# Side-chain swaps in a minibinder against a DUF2190 protein

The target was a DUF2190 domain-containing protein from Lentisphaeria.

Target sequence: MQARYIQRGESIDFLPDRDIAAGEIVIRNGLIGVARIPVKKGTLGSLALSGVFDVTKPVRCAFSVGAAVYWDTVRQSAVTSGEVLLGLAAESSKLNDSHVRVILNSGGITINNNEATLNWQTIN

Starting minibinder: SIDETVRGQMIQLANQYGVRSIAELEELYKEKADTIPNELADDPADKAELRAAVDKYYEKFRAALA

Co-folded model of the target and the binder:
Amino acid sequence: MQARYIQRGESIDFLPDRDIAAGEIVIRNGLIGVARIPVKKGTLGSLALSGVFDVTKPVRCAFSVGAAVYWDTVRQSAVTSGEVLLGLAAESSKLNDSHVRVILNSGGITINNNEATLNWQTIN
Amino acid sequence: SIDETVRGQMIQLANQYGVRSIAELEELYKEKADTIPNELADDPADKAELRAAVDKYYEKFRAALA
Repeated sequence: MQARYIQRGESIDFLPDRDIAAGEIVIRNGLIGVARIPVKKGTLGSLALSGVFDVTKPVRCAFSVGAAVYWDTVRQSAVTSGEVLLGLAAESSKLNDSHVRVILNSGGITINNNEATLNWQTIN
Repeated sequence: SIDETVRGQMIQLANQYGVRSIAELEELYKEKADTIPNELADDPADKAELRAAVDKYYEKFRAALA
């Protein structure tokens, strides 16, 4: 048997090496999840890997619906670019909003198959 | 910031639409120049600042295609 069904994968068990707060974004290498309830260090907890979450963001930072939402682990807020992709914005979030509604672990790989493609990331 | 917001949005859209030419960039700009400010702000001053940032990044993208 090459694969056996274990569970839906909407949440996974995890054993934290520190206390985890309710609503905390937990990053395990490339795996990103949210602890919906607090988990004590060394206790088996649950980490949500999907769902729509309101994520804190700074003022004067905004997202169109479908925009990629990244997480800044230092500032602990949503940002418009970065290395930790949370997912896509489920709704627009305006400059003065305090949160952005994110579809956790959504967002595809952008594949550019064109030979003359510019790297837009270099424009400042 | 507004500048970072618009830069990020313009980059994502250019990648998503596969923009490779000034003509394609102009079509993207035509569609998004008013949409972005109206979607992301209610205050007219913020809308104007967003629009200015869209215009700025449009010109930078255009120069990169030239």

All structures and outcomes here were predicted computationally, and none was checked by experiment.

## Helix 1 and the target backbone

Trial 1 swapped Q to S at position 12, in the binder's first helix, and was predicted to be harmless. The glutamine had hydrogen-bonded to the backbone of target G66 and A68 while resting against A67 and A68. Serine kept only the bond to A68, so the longer side chain's reach seemed dispensable. With nothing gained, the starting design remained the baseline.

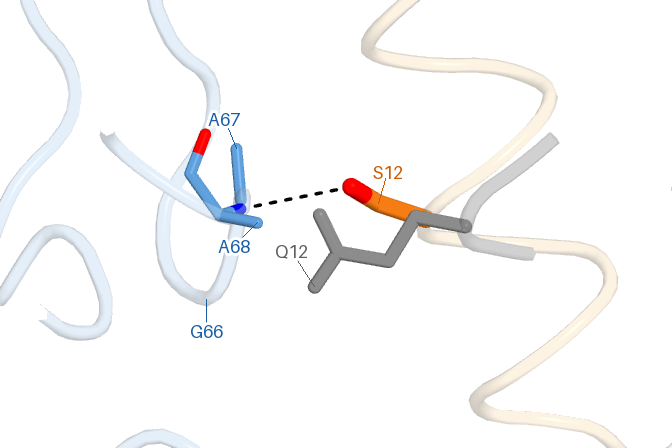
Q to S at position 12 beside target G66, A67 and A68, with the old side chain gray, the new one orange and target residues blue. In every panel, a dashed line is a polar contact in that particular model; a bond that most other predictions lack is treated as absent in the text.

Trial 2 combined G to Q at position 8 with A to V at position 14, both in helix 1, and left predicted binding about the same. Glycine had made no consistent contact, whereas glutamine reached target T80 and S81 and hydrogen-bonded to Q121. Valine lay against target W120, as alanine had. Binder Q12 lost its bonds to the target backbone, which may have offset the gains. Neither swap was kept.

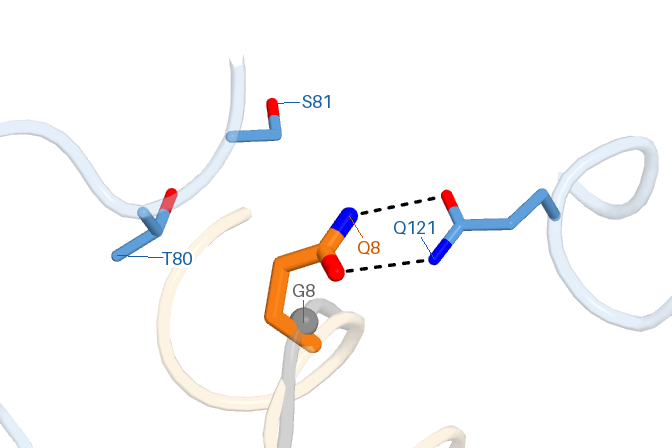
G to Q at position 8, with target T80, S81 and Q121.

## Around target R60, A62 and L95

Trial 3 changed D to L at position 46 and E to Q at position 49, in helix 3, and gave a far poorer predicted binder. Both acidic residues had formed salt bridges with target R60, and D46 had also touched target L95. The variant could not be placed reliably on the target. Removing the negative charge facing the arginine was the likely cause, although the two swaps were not tested separately.

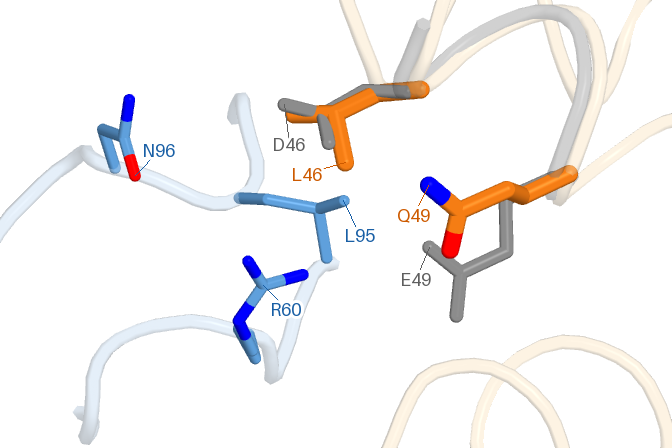
D to L at position 46 and E to Q at position 49, near target R60, L95 and N96.

In trial 4, N to L at position 15 together with L to I at position 40 was predicted to be harmful. Binder N15, in helix 1, had only grazed target W120 and Q121. Binder L40, in helix 2, had sat against target A62 and F63 and made a main-chain hydrogen bond with L95. Isoleucine branches closer to the backbone and might have disturbed that fit, but there was no trustworthy bound arrangement to confirm this.

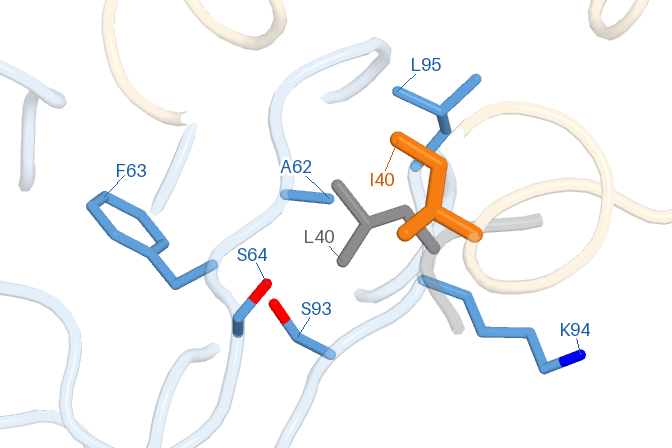
L to I at position 40, among target A62, F63, S64 and S93 to L95.

Trial 5 put two aromatics into helix 1, T to W at position 5 and I to Y at position 11, and was predicted to be very harmful. The threonine had nestled against target A62 and hydrogen-bonded to its backbone, while the isoleucine had leaned on target W120 and Q121. The binder's placement became uncertain. Either ring could have been too bulky, and tryptophan also lacked threonine's hydroxyl.

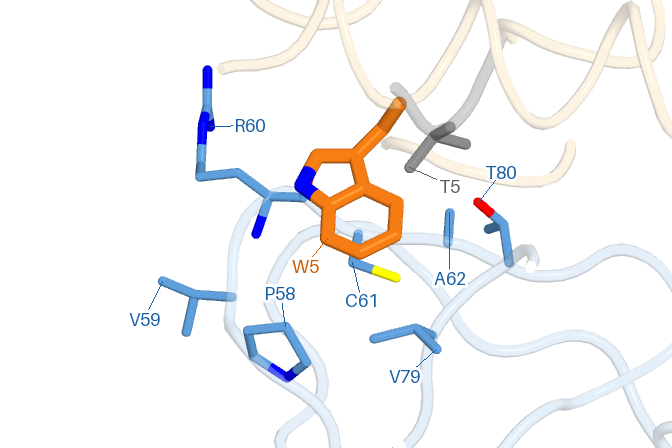
T to W at position 5, with target P58 to A62, V79 and T80.

A poorer predicted binder came out of trial 6, which paired I to Y at position 2 with A to M at position 64. At the start of helix 1, binder I2 had lain against target R60 and L95, with a main-chain hydrogen bond to R60. Binder A64, in helix 3, had only brushed target L118, W120 and I123. No dependable complex emerged, leaving open which of the larger side chains was responsible.

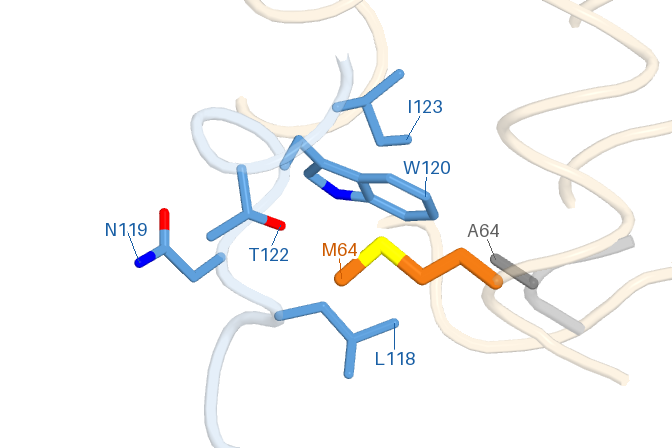
A to M at position 64, near target L118, W120 and I123.

Trial 7 made a single swap, I to W at position 2, and the result was a far poorer predicted binder. Isoleucine's fit against target R60 and L95 gave way to an ill-defined binding mode. Taken with the tyrosine in trial 6, this suggested that the site suited a compact aliphatic side chain better than a broad ring.

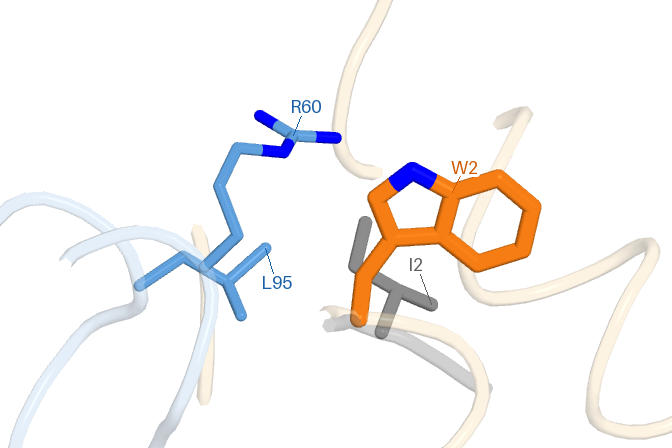
I to W at position 2, beside target R60 and L95.

Trial 8, V to I at position 19 with L to Y at position 50, was predicted to be strongly harmful. Binder V19, in the loop after helix 1, had contacted target W120, and binder L50, in helix 3, had contacted target L95. Enlarging either residue might have crowded these hydrophobic contacts, with tyrosine the more drastic change, but the variant's position was too uncertain to tell. The starting design was still the baseline.

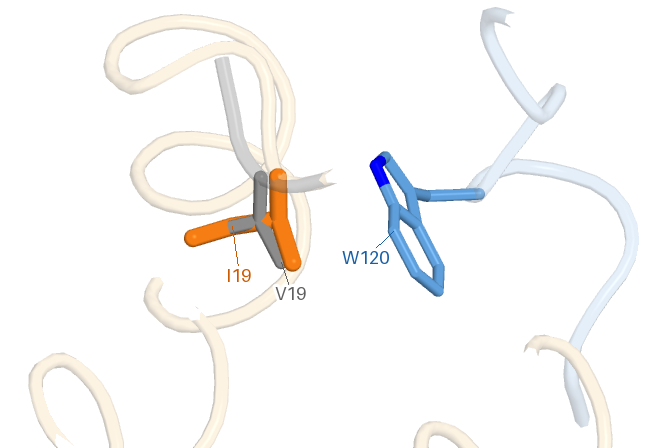
V to I at position 19 beside target W120, with the variant laid onto the earlier design's pose.

## Along target A62 to A68

Trial 9 swapped I to F at position 36, in helix 2, and produced a better predicted binder. Isoleucine had made no lasting contact with the target, and phenylalanine only skimmed target S64. Elsewhere, binder Q9 gained hydrogen bonds to the backbone of target A62 and S64 and settled against A67, while binder E39 lost its bond to target S64. The ring may therefore have acted indirectly, by adjusting how the helices sat. The baseline now carried F36.

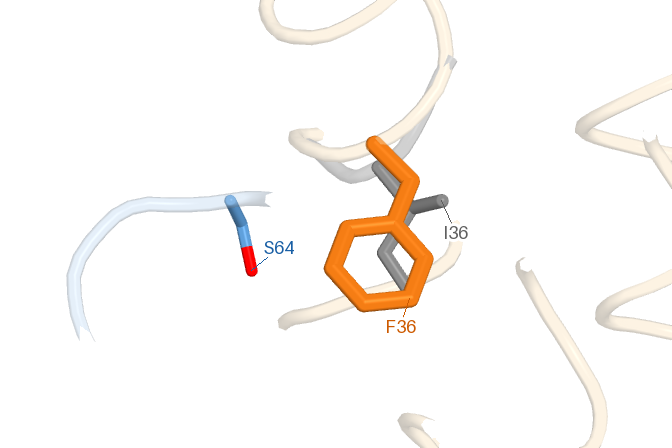
I to F at position 36, with target S64.

Trial 10 shortened two helix 1 residues, Q to N at position 9 and Q to S at position 12, and was predicted to be helpful. Asparagine kept the bonds to the backbone of target A62 and S64, and serine kept the bond to A68 and the contact with A67. Binder T5 and Q16 gained hydrogen bonds to the backbone of target R60 and G66, respectively, and binder F36 now rested on target S64.

Shorter polar side chains plausibly let the binder sit more snugly along this stretch. S12 alone had made no difference in trial 1, but that was on another baseline, so N9 could not take sole credit. Both swaps were carried forward.

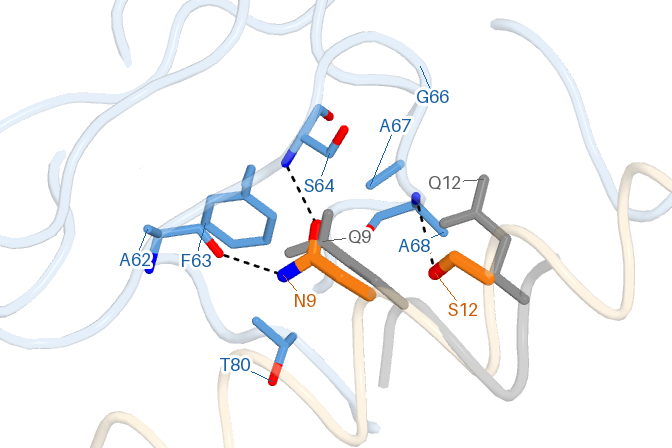
Q to N at position 9 and Q to S at position 12, along target A62 to S64 and G66 to A68.

## The target's C-terminal region

In trial 11, K to M at position 60 was predicted to be harmless. This helix 3 lysine had lain along target I123 and N124 and hydrogen-bonded to the N124 backbone. Methionine, which has no amino group on its side chain, retained only the packing against N124. The bond apparently mattered little, and the baseline kept its lysine.

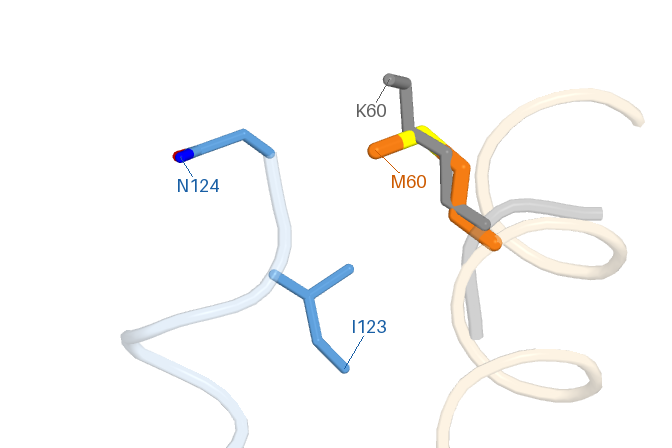
K to M at position 60, beside target I123 and N124.

Trial 12 brought together G to Q at position 8 and N to L at position 15, making a better predicted binder. Binder Q8 again met target T80 and S81 and hydrogen-bonded to Q121. Where asparagine had made only glancing contacts, binder L15 lay against target N114, E115 and W120, and its backbone bonded to N114. Binder Q16 also picked up target L88 and I111, though hydrogen bonds from binder S1, E4 and T5 were lost.

Both swaps joined the baseline. Leucine seemed a natural partner for the tryptophan ring, but neither swap was tested alone. Its acceptance here pointed to I40 as the likelier problem in trial 4.

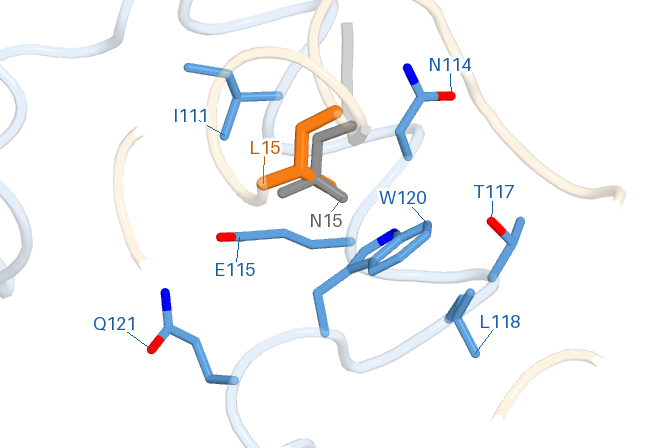
N to L at position 15, among target I111, N114, E115, W120 and Q121.

Trial 13 changed S to Q at position 1 and V to E at position 19, a pair predicted to be harmful. The binder's first residue hardly engaged target R60 before or after. In the loop, valine's contact with target W120 gave way to a glutamate that merely grazed T117, and binder L15 and Q16 lost their packing against target N114 and I111, respectively. Putting a charge at a hydrophobic contact seemed the likelier cause, and the baseline stood.

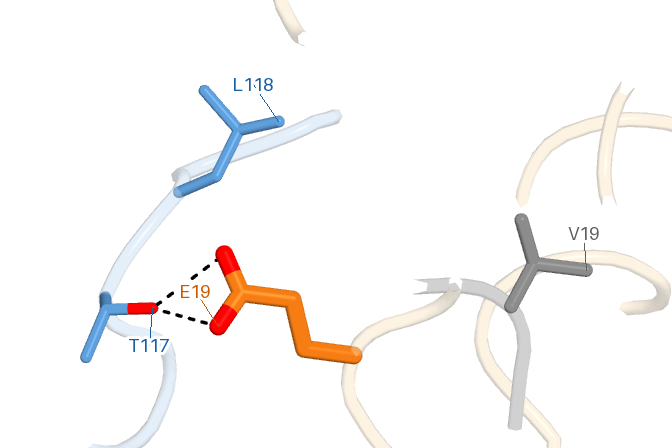
V to E at position 19 near target T117 and L118, with the old binder laid onto the new pose.

## The patches at target A62 and W120

Swapping T to I at position 5 and L to Y at position 40 in trial 14 made a far poorer predicted binder. In the baseline, binder T5 had bonded to the backbone of target R60 and touched A62. Binder L40 had fitted against target A62, F63 and S64 and shared a main-chain bond with L95. The variant had no convincing placement. Loss of the hydroxyl, the bulk of tyrosine, or both could have been responsible.

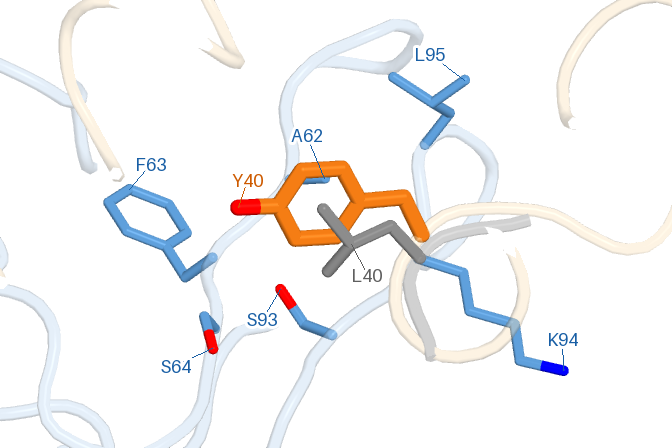
L to Y at position 40, with target A62 to S64 and S93 to L95.

Trial 15, I to L at position 11, was predicted to be harmless and was not kept. Unlike isoleucine, which had rested on target W120 and Q121, leucine held no regular contact, and binder R7 and Q8 lost their hydrogen bonds to target Q121. Meanwhile, binder S1 and T5 regained bonds to the backbone of target R60 and A62, respectively, which perhaps compensated.

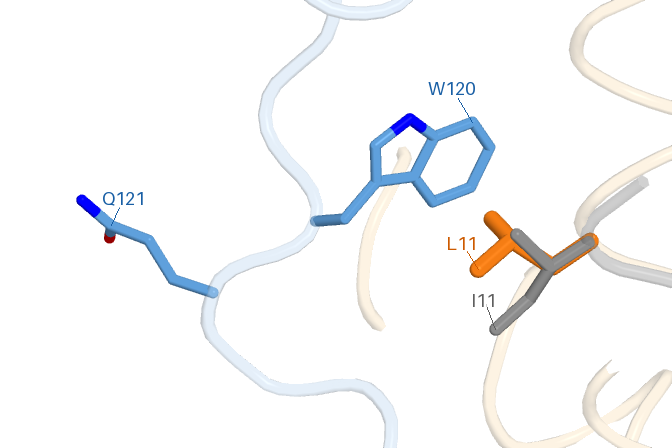
I to L at position 11, beside target W120 and Q121.

Trial 16 swapped G to Y at position 18 and V to I at position 19, and the design was a poorer predicted binder. In this loop, tyrosine scarcely reached target N114, much like glycine, and isoleucine preserved the contact with target W120. As in trial 13, binder Q16 lost target I111 while binder K32 gained a bond to target S64. These contacts did not clearly explain the decline, though the loop may have needed glycine's conformational freedom. Neither swap was kept.

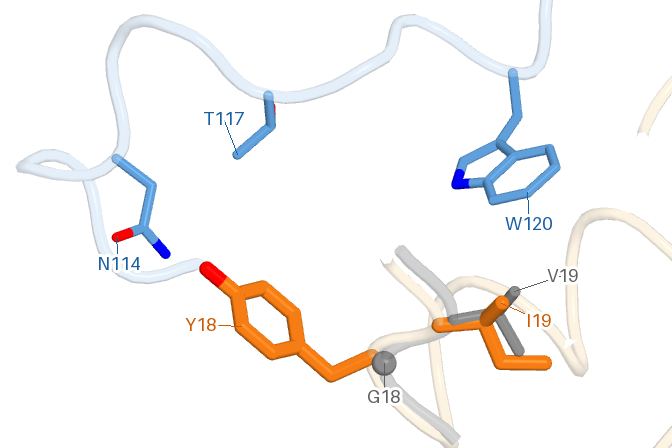
G to Y at position 18 and V to I at position 19, near target N114, T117 and W120.

## The whole interface

The best design came from trial 12 and was a far better predicted binder than the start, with a confidently modelled interface. It carried G to Q at position 8, Q to N at position 9, Q to S at position 12, N to L at position 15 and I to F at position 36.

Final minibinder: SIDETVRQNMISLALQYGVRSIAELEELYKEKADTFPNELADDPADKAELRAAVDKYYEKFRAALA

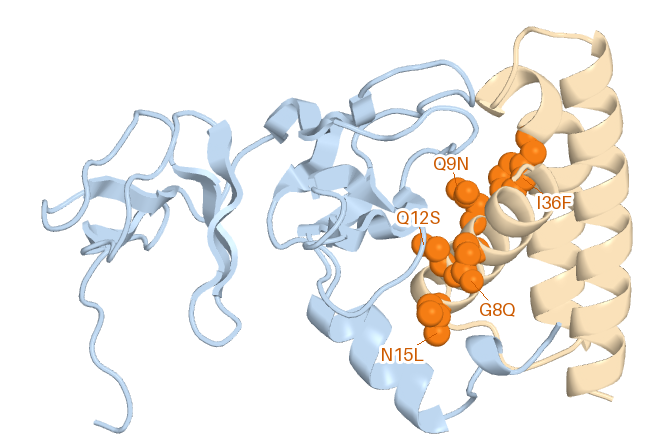
The whole final complex, with the target pale blue, the binder pale orange and the side chains that differ from the start as orange spheres.

The predictions favored a binder whose first helix offered short polar side chains, T5, N9 and S12, to the target backbone between R60 and A68. Longer polar residues, binder R7 and Q8, reached target Q121. Around target W120 they favored a hydrophobic cluster of binder I11, A14, L15, V19, F61 and L65. At the target's R60, A62 and L95 patch they favored aliphatic binder I2 and L40, with acidic binder D42 and D46 facing target K94 and R60. An aromatic at binder position 36, beside target S64, was also favored.

Binder positions 11 and 60 tolerated leucine and methionine, respectively. The clearest thing to avoid was a large ring at position 2. On the less certain evidence of paired swaps, the predictions also disfavored aromatics at binder positions 5, 11, 40 and 50, isoleucine at 40, removing the acids at 46 and 49, and adding charge or bulk to the loop at 18 and 19.